The target is a Knr4/Smi1-like domain-containing protein from Streptomyces.

Target sequence: MSTSEQAQAEAAWGRIEVWLEDNAPASAALLRPPASDANIAAVEETIGVTFPPELRAWYRLHDGTDDPESGKSWWPAGFLPGNQGWYPLKTLQDVYTVQTRDQEREPGRIPVSCVVGDMWHGLYIDARQDEPSYGNLGRWVADREPELIPESTVGWPLHAWLAGIADALEQGRCLIEPGGRHDEDTWPALTVCGGLIWVAPDEEPHSPQGRVLLGGGPLP

Starting minibinder sequence: MTREEKKEKIKEYLFKLARYFGREYGFDVTEKDKKEFYNLLANLDADDGDVVDESVDEYFEKNPEKKSDEPVKSLKRILKFILYLVNA

Predicted complex (target, then binder):
């Protein structure tokens, strides 16, 4: 584990956070305060898995996003590509427990988000120490087997994924590999309520609110 | 989680289940279906996964036109995921 990779993740998130504060204040307002080292350690002890260093660094910046009551501003909470809502540690712990204890899935894949709109799939960080994918991004699905992102690779490192997001936001274009399936919700858009969401450029919004695609128009 | 919070979460999760099934499988989870699944889940705990499986089998016996292998398997897994999560 590299302190350089931790610093890269922190710097990329800083670029994302400044962008959110300037452009998507409803999403920025949902960022929870930093998780303490004690909070992270307590979760690690409860789930029996040590966080990879980049993941720990990310939670030290924020304990995920608020999960507002049903039907409220949860769309602004889906400000990561694919409309992923970043889990607070409490939710991470609950979902991991369901996946490993109740569904008997292999331990070591730490769920960090779900798609806010339907919650049955999300992202994980691979904490299986003996795997070449250690510290890297994958997709979990409630009714199917998990897979690394990109498929058939060792997975995208967390810091590289965050940097890709920052690039997409700053340049006004879609997330460039890896970001999941190509024609999915990887293009950033702003709502009139100050939220960042991610859409396919030619789809109707998931919410009734209007949308403005970053980059100003239809994709080539 | 309080009993009332559990009930509200079940309703929220069933709404999201209906959206997922429509998108993923072209499968219409009706308001009647959501009410049936709500009543099932609100009365069970984390040890009752087998009751969920049986109830899904009965649901598809009553709705044979909706029955196929993937929706049956997925509905069982997701209803149990809801059950486990609200009782976590």
């Amino acid at each position: 584990m590299s302190t350089s990779e931790q610093a890269q993740a922190e710097a990329a998130w800083g670029r994302i956070e400044v962008w959110l504060e300037d452009n998507a204040p409803a999403s920025a307002a949902l960022l929870r305060p930093p998780a303490s080292d004690a909070n992270i350690a307590a979760v690690e002890e409860t789930i029996g898995v040590t966080f990879p260093p980049e993941l720990r660094a990310w939670y030290r910046l924020h304990d995920g996003t608020d999960d507002p009551e049903s039907g409220k501003s949860w769309w602004p909470a889906g400000f990561l590509p694919g409309n992923q809502g970043w889990y607070p540690l409490k939710t991470l712990q609950d979902v991991y427990t369901v996946q490993t204890r109740d569904q008997e899935r292999e331990p070591g894949r730490i769920p960090v988000s779900c798609v806010v709109g339907d919650m049955w799939h999300g992202l994980y960080i691979d904490a299986r120490q003996d795997e070449p994918s250690y510290g890297n991004l994958g997709r979990w699905v409630a009714d199917r087997e998990p897979e690394l992102i990109p498929e058939s690779t060792v997975g995208w490192p967390l810091h590289a994924w965050l940097a890709g997001i920052a690039d997409a936001l700053e340049q006004g274009r879609c997330l460039i590999e890896p970001g999941g399936r190509h024609d999915e919700d990887t293009w950033p858009a702003l709502t009139v309520c100050g939220g960042l969401i991610w859409v396919a450029p030619d789809e109707e919004p998931h919410s009734p609110q209007g949308r403005v695609l970053l980059g100003g128009g239809p994709l080539p | 989680m309080t009993r009332e919070e559990k009930k509200e979460k079940i309703k929220e999760y069933l709404f999201k289940l209906a959206r997922y099934f429509g998108r993923e499988y072209g499968f219409d989870v009706t308001e009647k279906d959501k009410k049936e699944f709500y009543n099932l889940l609100a009365n069970l705990d984390a040890d009752d996964g087998d009751v969920v499986d049986e109830s899904v089998d009965e649901y598809f016996e009553k709705n044979p036109e909706k029955k196929s292998d993937e929706p049956v398997k997925s509905l069982k897994r997701i209803l149990k995921f809801i059950l486990y999560l609200v009782n976590a």

Every structure and binding effect described here is predicted by computation rather than measured.

## Variant 1

What happens when the binder takes K to L at position 16, R to T at 19 and Y to N at 20? In its first helix, K16 lies along target residues V116 to W120, R19 hydrogen-bonds to the target's G117 backbone, and Y20 touches target W120 and hydrogen-bonds to D143.

Result: The modelled interface deteriorates sharply, and the starting design remains the incumbent, or best so far. No reliable binding arrangement emerges. Losing the ring and hydroxyl of Y20 is a plausible cause, though the mutations are not separated.

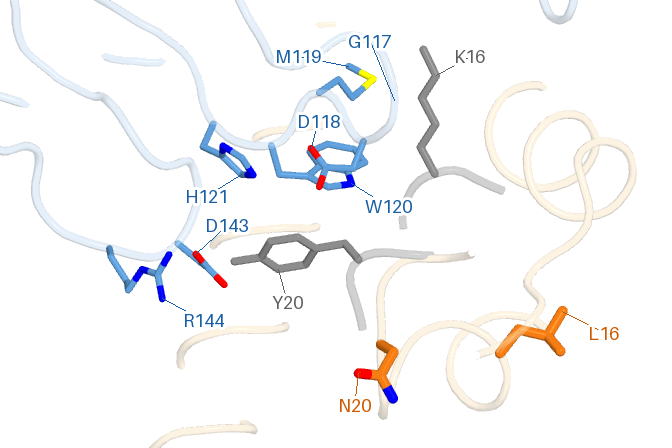
Y to N at 20 and K to L at 16, overlaid on the incumbent's pose, with old side chains gray, new ones orange and target residues, including W120 and D143, blue. Here and below, any dashes link polar atoms that lie close in one sampled model; the text goes by what most predictions agree on, which may be fewer bonds.

## Variant 2

How do K to I at position 34 and I to L at 78 fare? Binder K34, in helix 2, has no lasting target contact, while I78, in helix 4, rests against target W120 and D143.

Result: The predicted effect is positive, and both mutations enter the incumbent. L78 keeps those partners and adds target A142, while I34 stays off the interface. Binder Y25 also gains a hydrogen bond to target R144. Leucine branches farther from the backbone and may fit this patch better, but its contribution is not isolated.

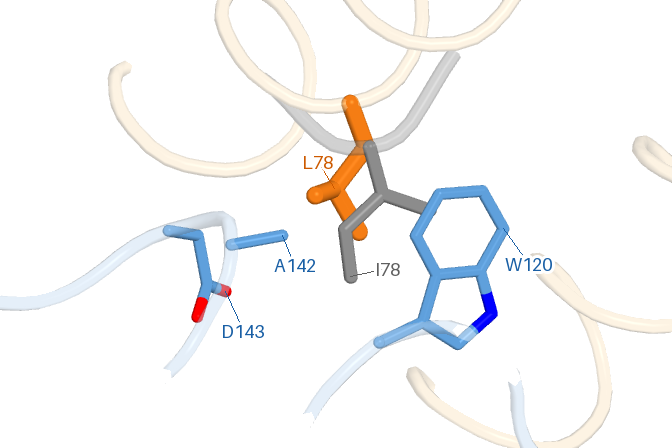
I to L at 78, beside target W120, A142 and D143.

## Variant 3

What follows from Y to Q at position 20, L to E at 78 and L to F at 85? Binder Y20 and L78 both meet target W120 and D143, and L85 touches target D94 and V98.

Result: The predicted effect is strongly negative, leaving the binder's placement uncertain. Glutamate near the acidic target D143, a lost ring at 20 and extra bulk at 85 could each contribute.

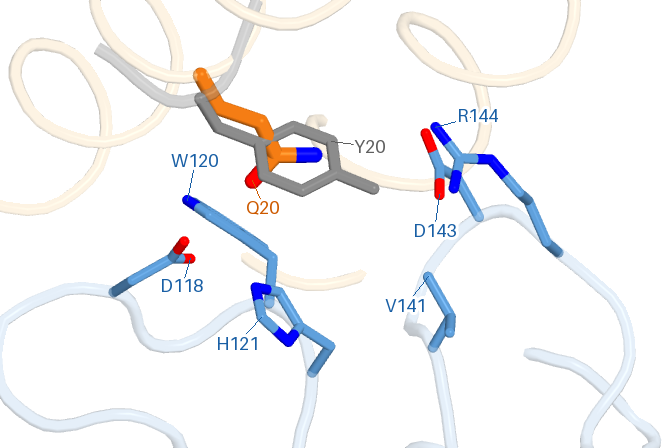
Y to Q at 20, overlaid on the incumbent's pose near target W120, H121 and D143.

## Variant 4

What if Y to R at position 20 and L to K at 78 put positive charges where the binder touches target W120 and D143?

Result: The modelled interface deteriorates. Binder R20 forms a salt bridge with target D118, and K78 still meets target W120, but neither contacts D143. The new charge pair apparently cannot replace the tyrosine's hydrogen bond and the lost nonpolar packing.

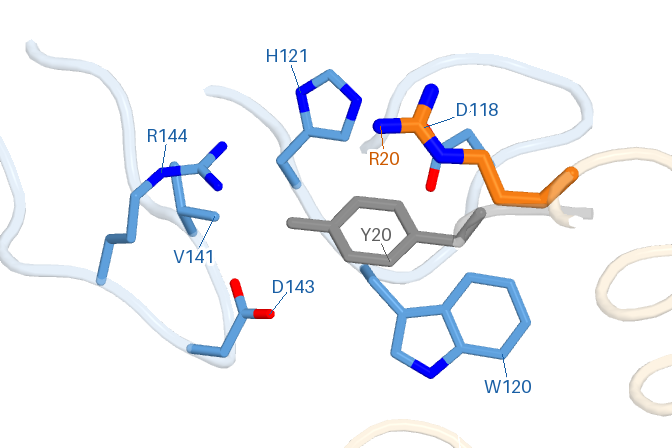
Y to R at 20, with target D118, W120 and D143.

## Variant 5

How does the binder respond to Y to F at position 13, I to L at 82 and L to Q at 85? Its Y13 touches target M119, I82 touches target W120, and L85 lies against target D94 and V98.

Result: There is a large deterioration in the modelled interface, with no dependable docking. Removing a hydroxyl, reshaping a side chain beside W120 or placing a polar group against V98 might each be responsible.

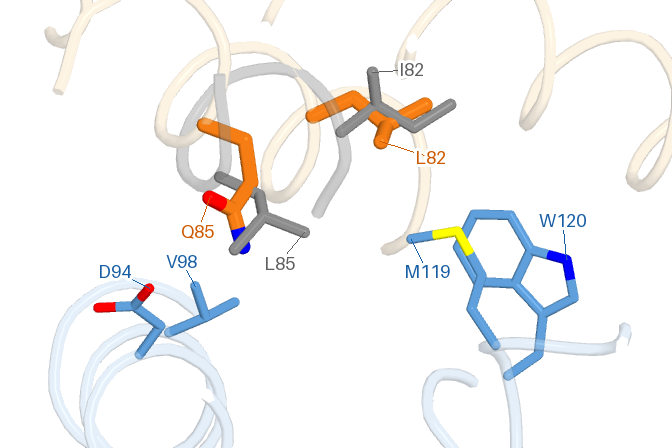
L to Q at 85 and I to L at 82, overlaid on the incumbent's pose near target D94, V98, M119 and W120.

## Variant 6

What does Y to R at position 84 do alone? This tyrosine in the binder's fourth helix leans on target V98 and D102.

Result: The predicted effect is negative. R84 makes a salt bridge with target D102 but also approaches target R101, and binder R19 and Y25 lose hydrogen bonds. Repulsion between the arginines may offset the new attraction.

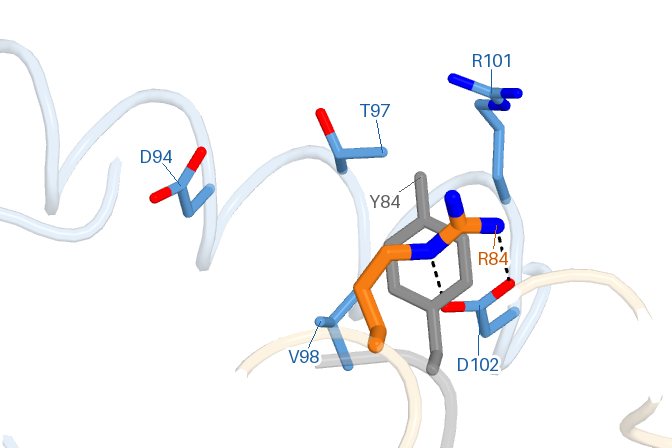
Y to R at 84, among target V98, R101 and D102.

## Variant 7

What comes of R to F at position 23, F to Y at 81 and Y to K at 84? Binder R23 pairs with target D118, F81 nestles among target V98, M119, W120 and A142, and Y84 touches target V98 and D102.

Result: The modelled interface deteriorates greatly, and no convincing complex forms. Possible causes include the lost salt bridge, a hydroxyl pushed into nonpolar surroundings and a lysine near target R101.

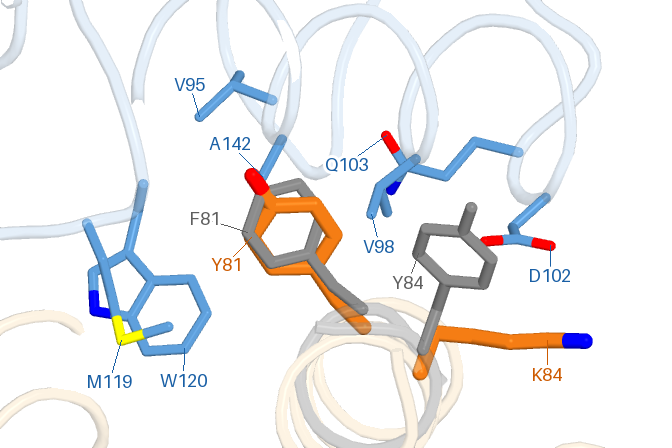
F to Y at 81 and Y to K at 84, with target V98, D102, M119, W120 and A142.

## Variant 8

How do Y to W at position 20, L to M at 78 and I to L at 82 affect the design? All three original binder residues touch target W120, and Y20 also hydrogen-bonds to target D143.

Result: A strongly negative effect is predicted, without a trustworthy binding geometry. The replacements remain hydrophobic, which suggests that exact shape around W120, or the tyrosine hydroxyl, matters too.

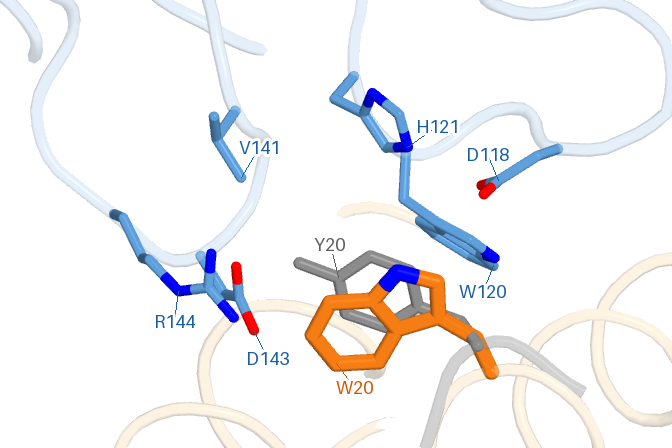
Y to W at 20, overlaid on the incumbent's pose beside target W120 and D143.

## Variant 9

What happens with only Y to L at position 13, where the binder's tyrosine rests on target M119?

Result: The modelled interface deteriorates severely, and the binder can no longer be placed reliably. Aromatic rings often sit favorably against methionine sulfur, and leucine may lack the reach or flat face needed here.

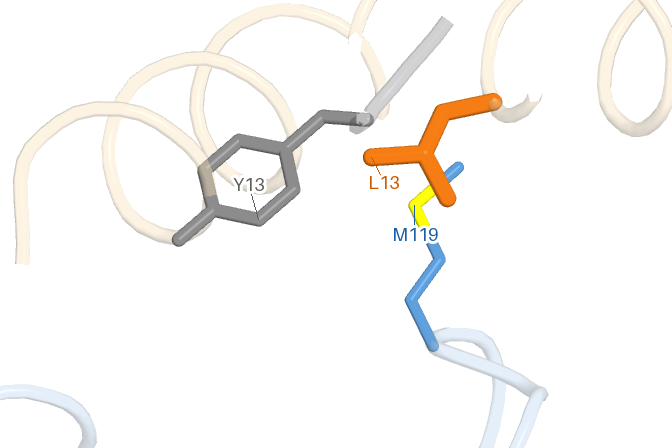
Y to L at 13, next to target M119.

## Variant 10

What about Y to G at position 13 with F to M at 81? Both binder rings touch target M119, and F81 also meets target V98, W120 and A142.

Result: The predicted effect is large and negative, with no well-defined complex. Losing both rings probably strips away packing, and glycine may also weaken the first helix.

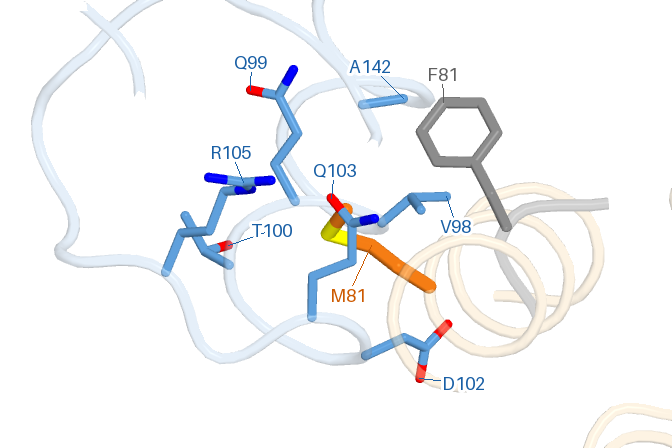
F to M at 81, overlaid on the incumbent's pose near target V98, Q103 and A142.

## Variant 11

Where do Y to L at position 13, L to I at 78 and I to W at 82 lead? Binder Y13 contacts target M119, while L78 and I82 sit against target W120.

Result: The modelled interface deteriorates steeply, and the docking is unresolved. Leucine at 13 does this alone in variant 9, so little can be inferred about the other mutations.

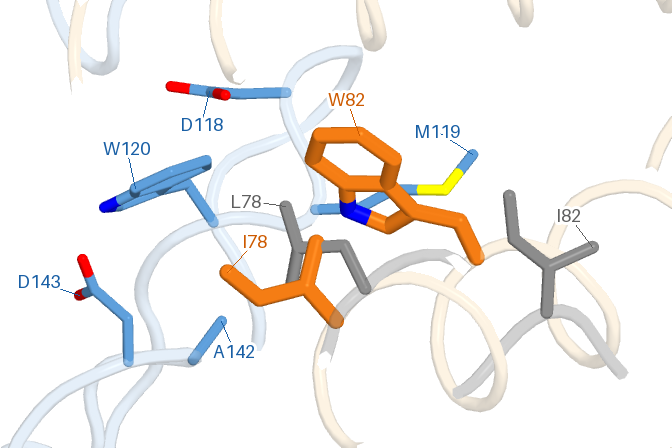
L to I at 78 and I to W at 82, with target M119, W120, A142 and D143.

## Variant 12

What does A to V at position 88 change? In the incumbent, this last binder residue makes no persistent contact with the target.

Result: The modelled interface improves, and V88 is carried forward. It reaches target D94, while binder E12 gains contact with target E69. The larger side chain probably extends the packing just beyond helix 4.

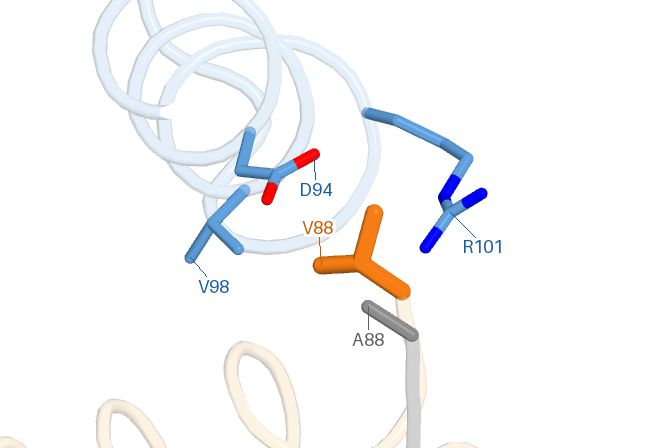
A to V at 88, near target D94, V98 and R101.

## Variant 13

How do K to L at position 16, F to M at 27 and E to K at 70 play out? Binder K16 touches target G117, M119 and W120, whereas F27, in a loop, and E70, in helix 4, lack regular target partners.

Result: The predicted effect is positive, so all three join the incumbent. L16 retains the contacts with M119 and W120, including a backbone hydrogen bond to W120, and the other two remain off the interface. Leucine may suit these nonpolar neighbors, though no single mutation can take the credit. Its acceptance here points toward positions 19 and 20 as the trouble in variant 1.

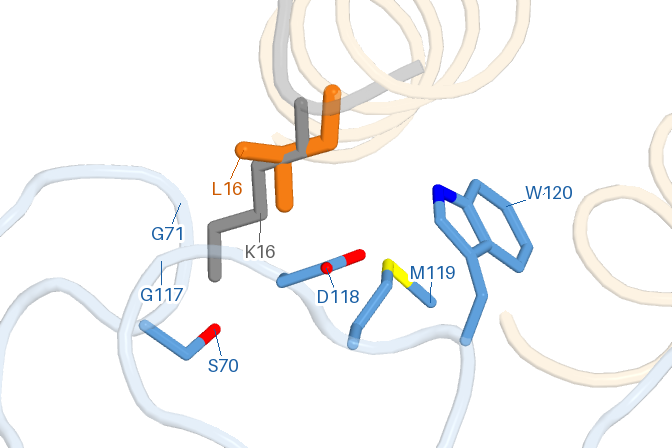
K to L at 16, alongside target G117, M119 and W120.

## Variant 14

What follows from E to L at position 12, R to K at 23 and Y to R at 84? Binder E12 hydrogen-bonds to the target backbone at S70 and G71, R23 pairs with target D118, and Y84 hydrogen-bonds to target D102.

Result: The modelled interface deteriorates. L12 and K23 lose hold of the target. R84 forms salt bridges with target D102 and E104 but again sits near target R101. Lost polar contacts and repulsion plausibly outweigh the gains.

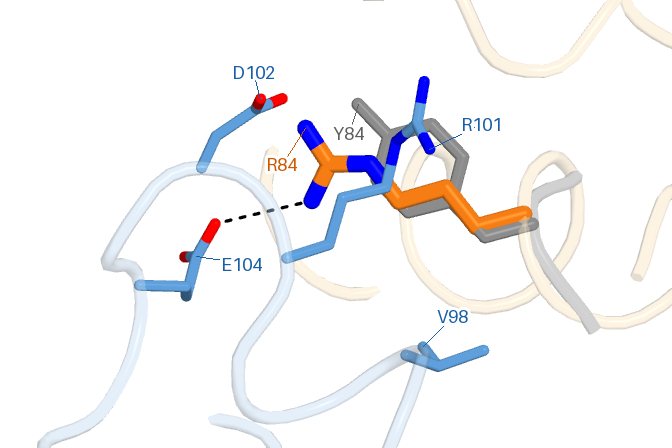
Y to R at 84, with target R101, D102 and E104.

## Variant 15

What is the effect of F to K at position 15 and F to Q at 21? Neither phenylalanine, both in the binder's first helix, consistently touches the target.

Result: The predicted effect is strongly negative, and no clear binding mode remains. These rings may support the binder's own fold and so position the helix.

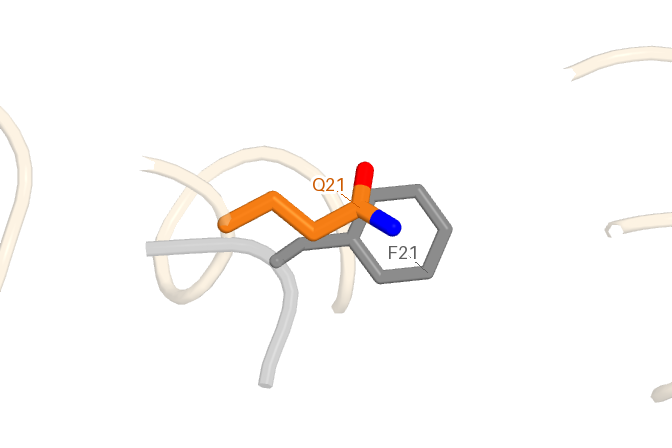
F to Q at 21, overlaid on the incumbent's pose, with no target residue near enough to draw.

## Variant 16

What if F to K at position 15 comes with G to K at 22? Neither original residue in helix 1 has a stable target contact.

Result: The modelled interface deteriorates. Neither lysine engages the target, so the contacts offer no explanation.

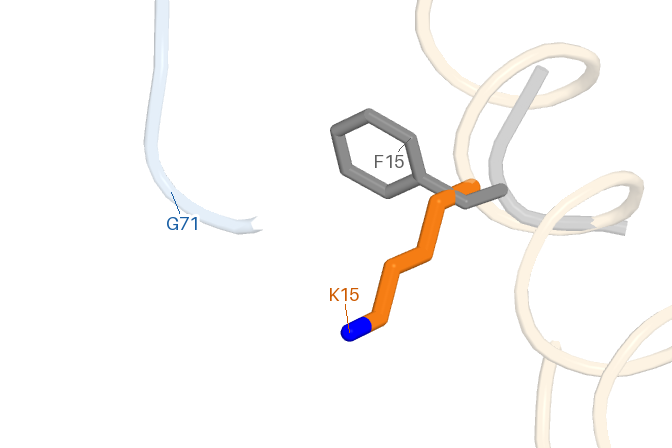
F to K at 15, with target G71.

## Variant 17

How does F to K at position 15 fare alongside D to E at 69? Binder D69, in helix 4, lacks a lasting target partner, as does F15.

Result: A large negative effect is predicted. Neither new residue engages the target, yet binder L85 and V88 lose their contacts with the target's D94 and V98 patch. The effect seems indirect. Lysine at 15 is a recurring suspect, but it is never tested alone.

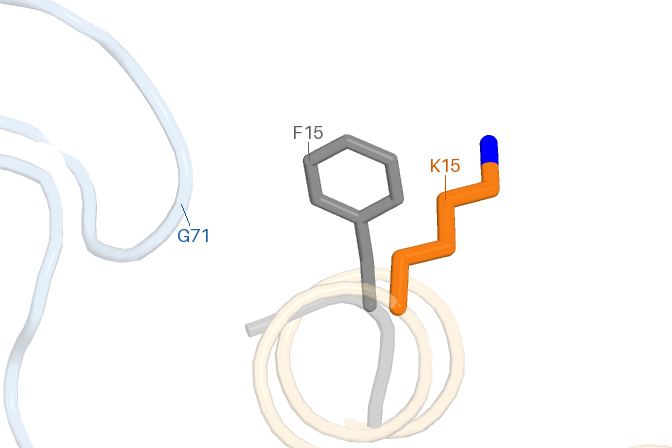
F to K at 15, shown near target G71.

## Variant 18

What does E to L at position 36 do? This glutamate in the binder's second helix makes no sustained target contact.

Result: The modelled interface deteriorates sharply. L36 also stays off the target, and binder R77 gains a hydrogen bond to the target's D143 backbone. These contacts do not account for the decline.

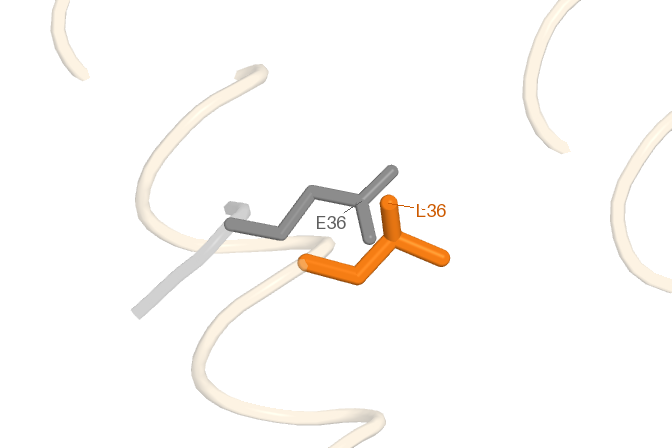
E to L at 36, with no target residue close enough to show.

## The final design

The best design is variant 13, whose modelled interface is greatly improved over the start. It carries K to L at position 16, F to M at 27, K to I at 34, E to K at 70, I to L at 78 and A to V at 88.

Final sequence: MTREEKKEKIKEYLFLLARYFGREYGMDVTEKDIKEFYNLLANLDADDGDVVDESVDEYFEKNPEKKSDKPVKSLKRLLKFILYLVNV

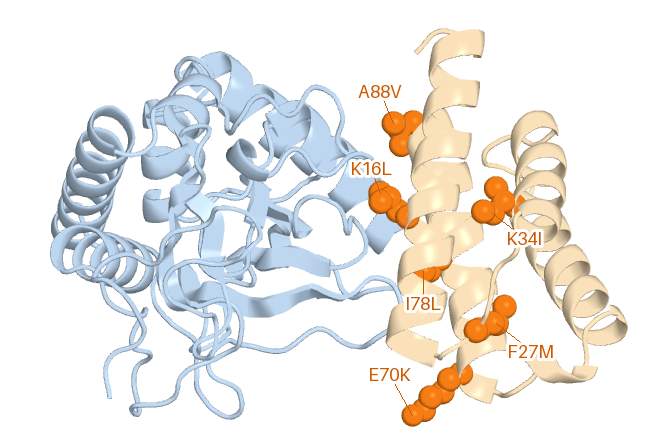
The whole final complex, with the target pale blue, the binder pale orange and side chains that differ from the start as orange spheres.

## What the predictions favor

The predictions favor a closely fitted nonpolar surface from binder helices 1 and 4 around target M119 and W120. It uses aromatic Y13, Y20 and F81 together with aliphatic L16, L17, L78 and I82. Binder L85 extends the packing to target V98 and D94, and valine is preferred to alanine at 88.

Polar contacts surround this center. Binder Y20, Y25 and S74 hydrogen-bond to target D143, binder E12 to the target backbone at S70 and G71, and binder Y84 to target D102. Salt bridges join binder R23, E24, D47 and R77 to target D118, R144, R101 and E104, respectively.

Single mutations argue against leucine at 13, arginine at 84 and leucine at 36. Combined mutations argue, less directly, against replacing Y20 or F81, putting a charge at 78, or making F15 and F21 polar. Overall, the predictions favor modest nonpolar refinements over trading rings for salt bridges, and they call for care even at positions that do not touch the target.